# Side-chain changes in a minibinder against replication factor A protein 3

The target was replication factor A protein 3 from Sporidiobolaceae.

Target sequence: MDRPTPRVNAAKLAEYSTGKVVRIIGKVLSLENDQALLETSDKGQVTVKLMKDSNLADTFVEVIGKKSGDAVVTELSSQNLGESIDLELANKVVELTHAYPDVFPTNE

Starting binder sequence: PSKEEIEFLLAILEAHVSLYNMPKLRKRIIKAYIKEMERMGLAKDVIDLAKKAYREGNKEVLQKILNKIKQ

Backbone model:
């Protein structure tokens, strides 16, 4: 079973180096032509620099992107997740994946 | 639980997050995980918990999975 791109919340994103690819689920707080502000699963905020033809539209979204600044991710792809998800569970998943780093080997 | 058991249980939790609004796909994926866990001979209590998540992926069952991972 392959591990996907690591899932982060705002606190964990702060621990990643610029250039690392991460996966973030969040609630869209504001949406502009070139950026979105997300409330993350730990109630933090992350700015997403949107790609030119981004299709974000739902209240809850998943963004795969490259960390490009302090609390900033540049979108590589995104998915609309609907109007309701379990953000509490999402946060617990983020926390657990980082509490057990030796469980996420590159070669399973 | 073993490394492999933690990986599968976490994958089940991830399915309940990412596929919250896609229950048919979520159940199909979890069923495939259970089949692989059985093929690998993983612990019966872990497999039984995964089967319960497949049938009744409610908050109480997901909390039991969280607790099992932390043991």
């Amino acid at each position: 079973m392959d591990r996907p791109t690591p899932r982060v919340n705002a606190a964990k994103l702060a621990e990643y180096s610029t250039g690392k690819v991460v996966r973030i689920i969040g609630k869209v707080l504001s949406l502009e032509n070139d950026q979105a502000l997300l409330e993350t699963s730990d109630k933090g905020q992350v700015t997403v620099k949107l790609m030119k033809d981004s299709n974000l539209a739902d209240t809850f979204v998943e963004v795969i992107g490259k960390k490009s600044g302090d609390a900033v991710v540049t979108e590589l792809s995104s998915q609309n997740l609907g109007e309701s998800i379990d953000l509490e569970l999402a946060n617990k998943v983020v926390e657990l994946t980082h509490a057990y780093p030796d469980v996420f080997p590159t070669n399973e | 639980p073993s490394k492999e058991e933690i990986e599968f249980l976490l994958a089940i939790l991830e399915a309940h997050v990412s596929l919250y609004n896609m229950p048919k796909l979520r159940k199909r994926i979890i069923k495939a995980y259970i089949k692989e866990m059985e093929r690998m001979g993983l612990a019966k209590d872990v497999i039984d918990l995964a089967k319960k998540a497949y049938r009744e992926g409610n908050k109480e069952v997901l909390q039991k999975i969280l607790n099992k991972i932390k043991q």

All structures and effects on binding described here were computed, not measured.

## L13P

L13P was predicted to bind far more weakly than the starting design. Binder L13, in helix 1, had rested against target L89, whereas the proline variant could not be placed reliably. Proline lacks the backbone hydrogen that a helix needs, so it probably distorted helix 1 as well as removing a hydrophobic contact. The starting design remained the template, the best design so far and the basis for the next variant.

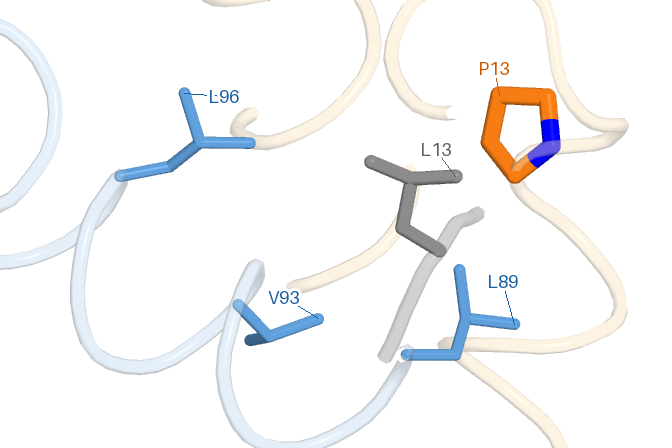
L13P near target L89, V93 and L96, with the old side chain in gray, the new one in orange and target residues in blue. Only one of the repeated predictions is pictured each time, with dashes for its possible hydrogen bonds; a bond that most other predictions lack is treated as absent in the text.

## E14Q

With E14Q, predicted affinity stayed about the same. Binder E14, in helix 1, lay against target V93. Glutamine kept that contact and added packing and a hydrogen bond with target R7. A neutral polar side chain of similar size thus seemed acceptable, but its extra contacts brought no clear benefit, and the template kept E14.

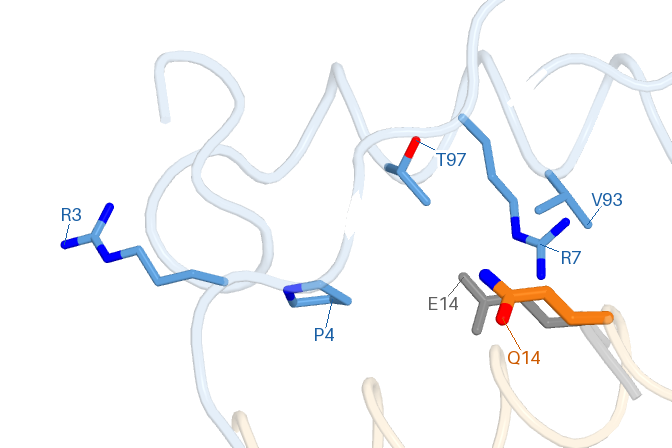
E14Q with target R7, V93 and T97.

## K3D/I69F

The K3D/I69F variant was much less likely to bind, by the model. Binder K3 in helix 1 had contacted target V103, and binder I69 in helix 4 had contacted target L96. The variant had no dependable pose and was set aside. The charge reversal, the bulkier ring or both could have been responsible.

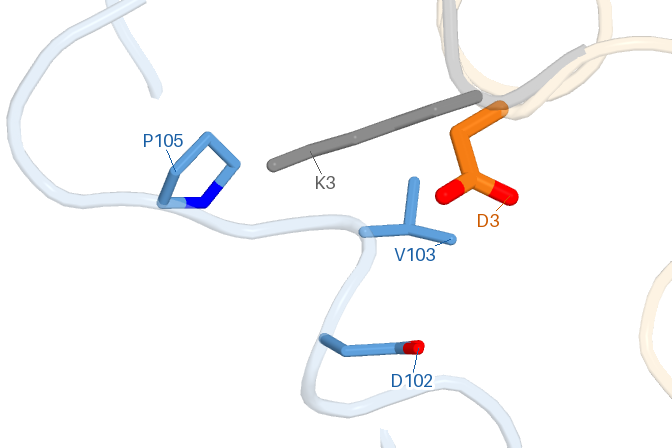
K3D near target D102, V103 and P105, with the variant laid onto the template's pose.

## F8Q

Predicted affinity decreased sharply with F8Q. Binder F8, in helix 1, had no consistent target contact, so the contacts did not explain why the variant lacked a reliable pose. The aromatic ring may have supported the binder's own fold. The template kept F8.

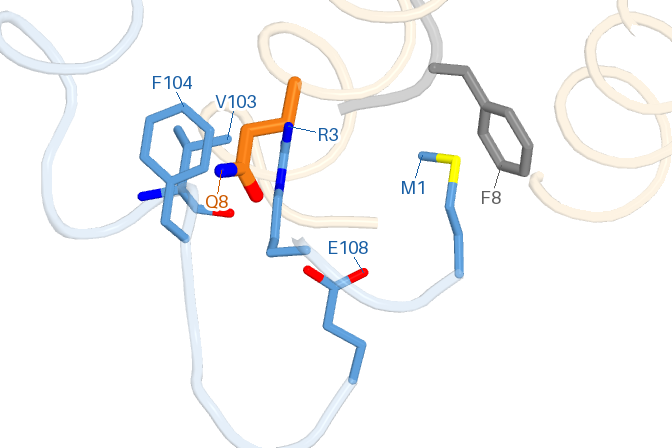
F8Q superimposed on the template's pose, with target M1, R3, V103 and F104.

## E7K

E7K was predicted to bind more tightly. Binder E7, in helix 1, had only grazed target R3 and V103, while lysine packed against target V103 and F104. Lysine carries its charge at the end of a long hydrocarbon chain, which plausibly covered these nonpolar residues while leaving the tip in water. This variant became the template.

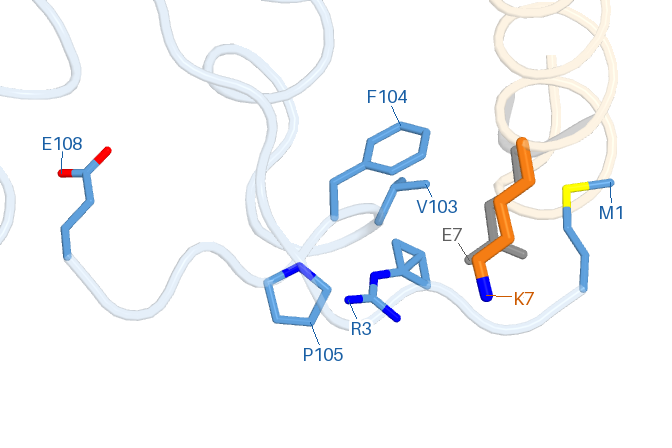
E7K beside target R3, V103, F104 and E108.

## K7V

Changing the same position again, K7V, caused a large drop in predicted affinity. Binder K7 had reached target V103 and F104, but valine gave no trustworthy placement. Hydrophobicity alone was apparently insufficient: valine is short and less suited to a helix, while the earlier glutamate offered less nonpolar length than lysine. K7 stayed.

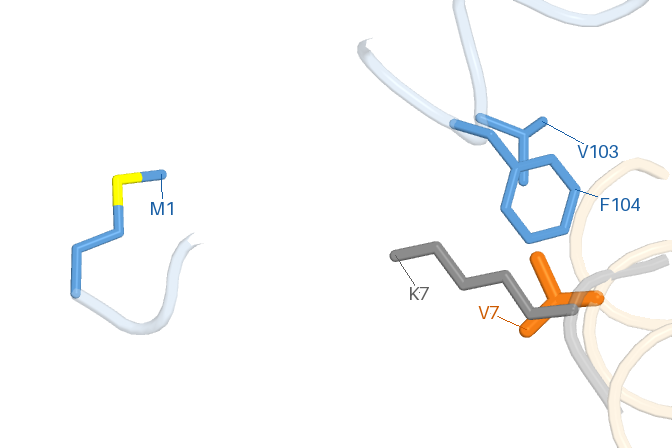
K7V with target M1, V103 and F104.

## E14L

By the model, E14L made binding far less likely. In this template, binder E14 packed against target R7 and V93 and formed a salt bridge with that arginine. The leucine variant could not be positioned with confidence. Since glutamine had been tolerated earlier, the position seemed to need a polar partner for the arginine, though not necessarily a charged one. E14 was retained.

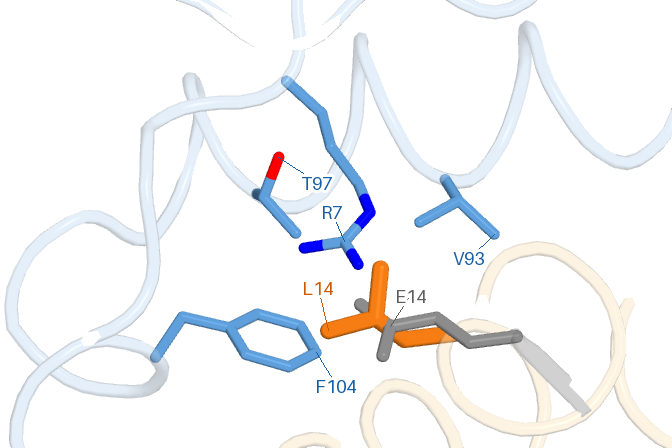
E14L among target R7, V93, T97 and F104.

## S18L/Q63D

Predicted affinity increased greatly with S18L/Q63D. Binder S18, in helix 1, had made only marginal contact with target R7, E62 and L81. Leucine settled against the target strand residues I25 and L81, although binder E14 lost its packing against target R7. In helix 4, binder residue 63 merely brushed target K92 both before and after.

The new hydrophobic packing was the likelier source of the gain, but neither change was tested alone. Both were carried into the template, alongside E7K.

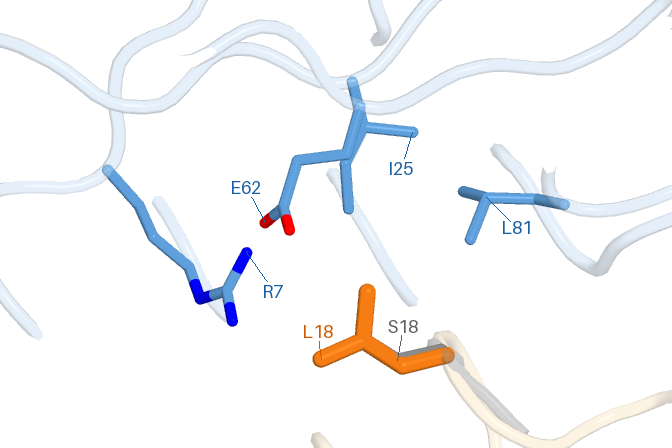
S18L facing target R7, I25, E62 and L81.

## I69W

The I69W variant was predicted to bind much more weakly. Binder I69 had packed against target L96 and Y100, with a backbone hydrogen bond to the latter. Tryptophan preserved both interactions with the tyrosine but lost target L96. Binder K70 also lost that leucine, while binder L66 picked it up. The shift suggested that the large ring disturbed how helix 4 sat, and the template kept I69.

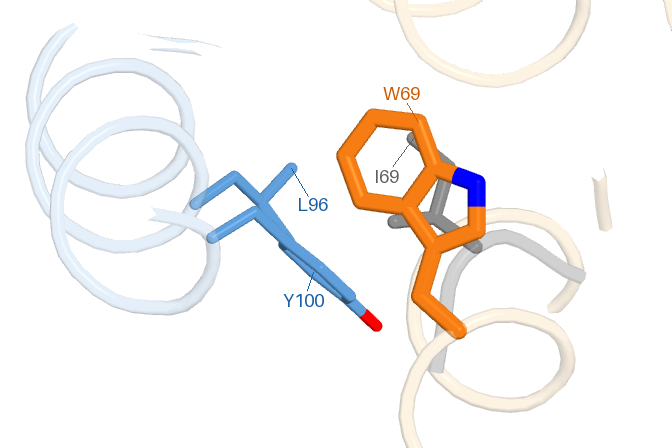
I69W next to target L96 and Y100.

## N21D

N21D lowered predicted affinity steeply. From a binder loop, N21 had hydrogen-bonded to the backbone of target L81 and S84, whereas aspartate only skimmed target residues 81 to 84. The asparagine amide can donate hydrogen bonds to backbone carbonyls, which a carboxylate would tend to repel. That difference probably accounted for the loss, and the change was dropped.

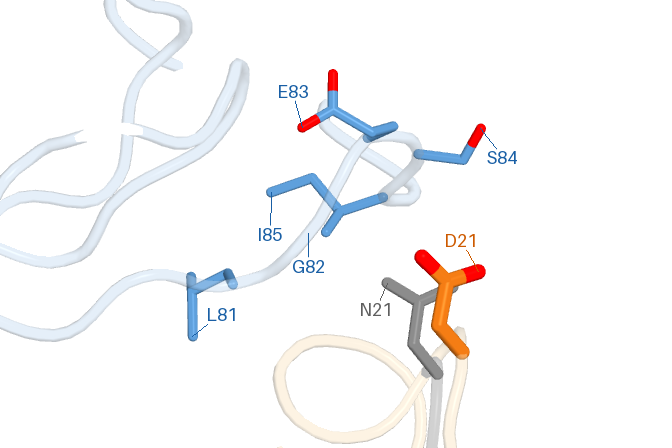
N21D along target L81, G82, E83, S84 and I85.

## L10V

L10V made the design more likely to bind, by the model. Binder L10, in helix 1, had touched target V93, L96, T97 and F104, and valine kept only F104. The contacts alone did not explain the gain, though a smaller side chain may have eased crowding. V10 joined the template.

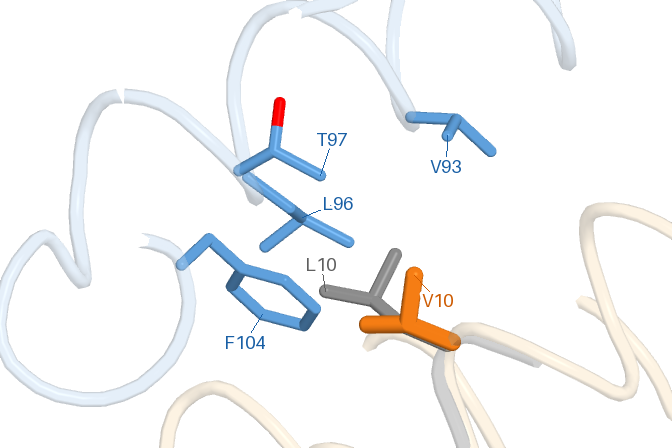
L10V with target V93, L96, T97 and F104.

## Y20S/L66W

Weaker binding was predicted for Y20S/L66W. Binder loop residue Y20 had lain against target S84 and I85, which serine hardly reached. Tryptophan at binder position 66 kept the contact with target K92 and added target L96. Binder V10 also gained target L96, and binder D63 formed a salt bridge with target K92.

Losing the tyrosine may have outweighed these additions, or the tryptophan may itself have fitted poorly. The template was unchanged.

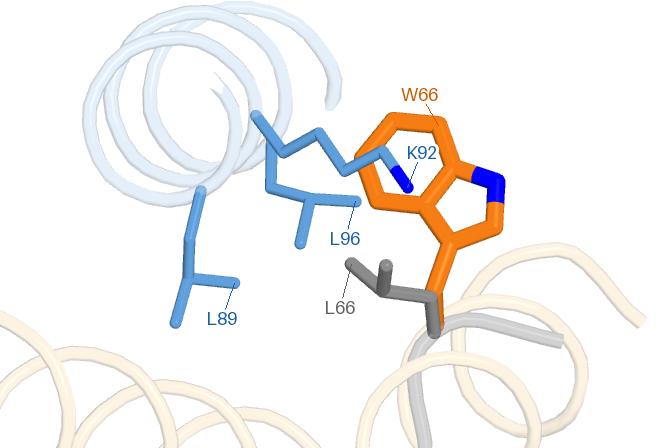
L66W near target L89, K92 and L96.

## N21R

With N21R, predicted affinity decreased. The hydrogen bonds from binder N21 to the backbone of target L81 and S84 gave way to faint contact with that stretch. Arginine can donate hydrogen bonds but is much longer than asparagine. Together with N21D, this suggested that the site needed both a donor and a short reach, and N21 stayed.

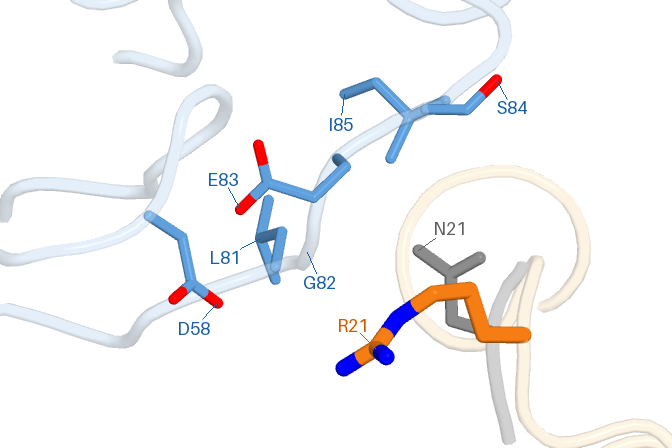
N21R with target D58 and the target stretch from L81 to I85.

## V17I/L66V

V17I/L66V was about as likely to bind as the template, by the model. In binder helix 1, isoleucine kept the contacts of V17 with target L89 and A90 and added target V93. Binder residue 66 switched from target K92 to L96, and binder D63 gained a salt bridge with target K92. The changes may each have been neutral or may have offset one another. Neither was carried forward.

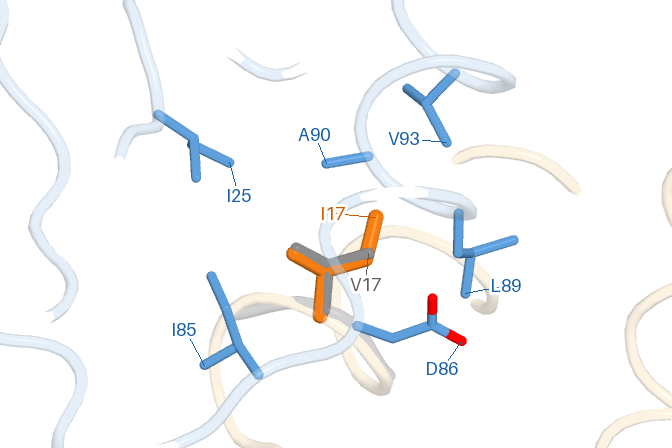
V17I among target I25, I85, L89, A90 and V93.

## I6L/E14V

The I6L/E14V variant was predicted to bind more weakly. Binder residue 6, in helix 1, exchanged target Y100 and F104 for V103, and binder I69 stopped packing against target Y100. Valine at binder position 14 kept target V93 but lost both the packing and the salt bridge with target R7. That loss echoed E14L, although either change could have contributed. The template stayed as it was.

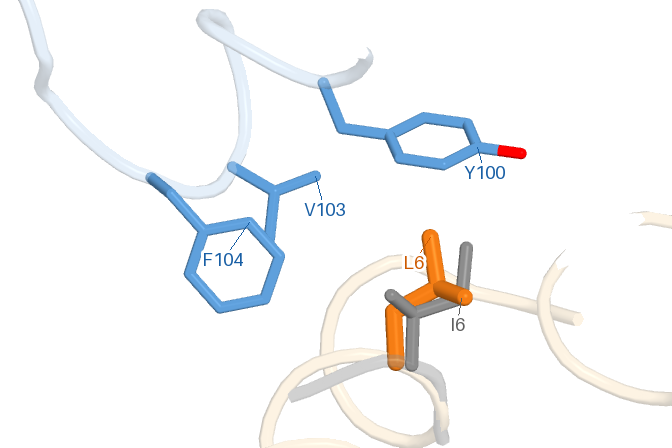
I6L beside target Y100, V103 and F104.

## I6A

I6A reduced predicted affinity. Binder I6 had nestled against target Y100 and F104, while alanine made only glancing contact with target V103 and F104. Binder I69 also lost its packing and backbone hydrogen bond with target Y100. A new salt bridge from binder D63 to target K92 evidently did not compensate.

Both variants at position 6 loosened contact with the target tyrosine, suggesting that isoleucine helped seat it against the two binder helices. I6 was kept.

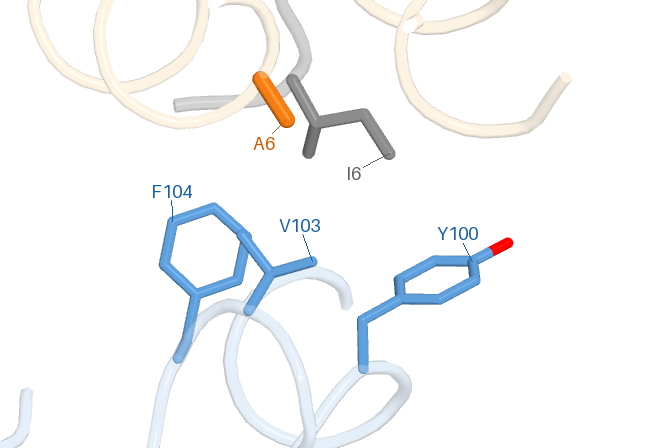
I6A with target Y100, V103 and F104.

## The final design: E7K/L10V/S18L/Q63D

The best design overall carried E7K/L10V/S18L/Q63D. It was predicted to bind far more tightly than the starting design, and its interface was modelled with confidence.

Final binder sequence: PSKEEIKFLVAILEAHVLLYNMPKLRKRIIKAYIKEMERMGLAKDVIDLAKKAYREGNKEVLDKILNKIKQ

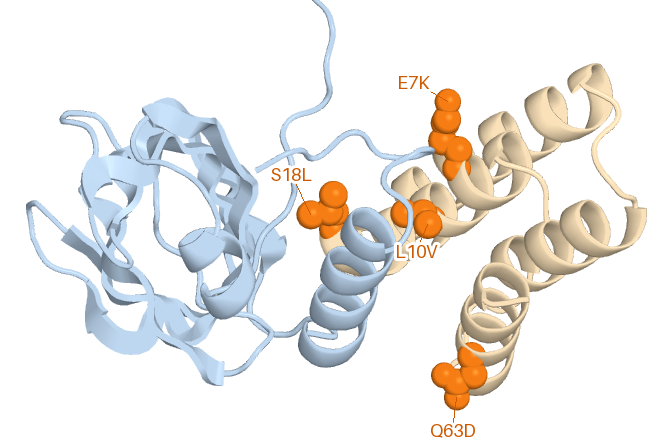
The whole final complex, with the target in pale blue, the binder in pale orange and side chains that differ from the start as orange spheres.

## What the predictions favored

The predictions favored a largely hydrophobic face on binder helix 1. Binder I6 met target Y100 and F104, binder L13 and V17 covered the area around target L89, and binder L18, introduced together with D63, reached target I25 and L81. Lysine was preferred at binder position 7, and the smaller valine over leucine at position 10. On helix 4, binder L66, I69 and K70 lay along target K92, L96 and Y100, while binder loop residue Y20 covered target S84 and I85.

Polar side chains mattered at two binder positions. Position 14 favored glutamate or glutamine opposite target R7, and position 21 favored asparagine against the backbone of target L81 and S84.

The predictions argued against proline at binder position 13, valine at 7, leucine at 14, alanine at 6, tryptophan at 69 and either charged replacement at 21. They also warned against exchanging binder F8 for glutamine, even though it made no steady contact with the target.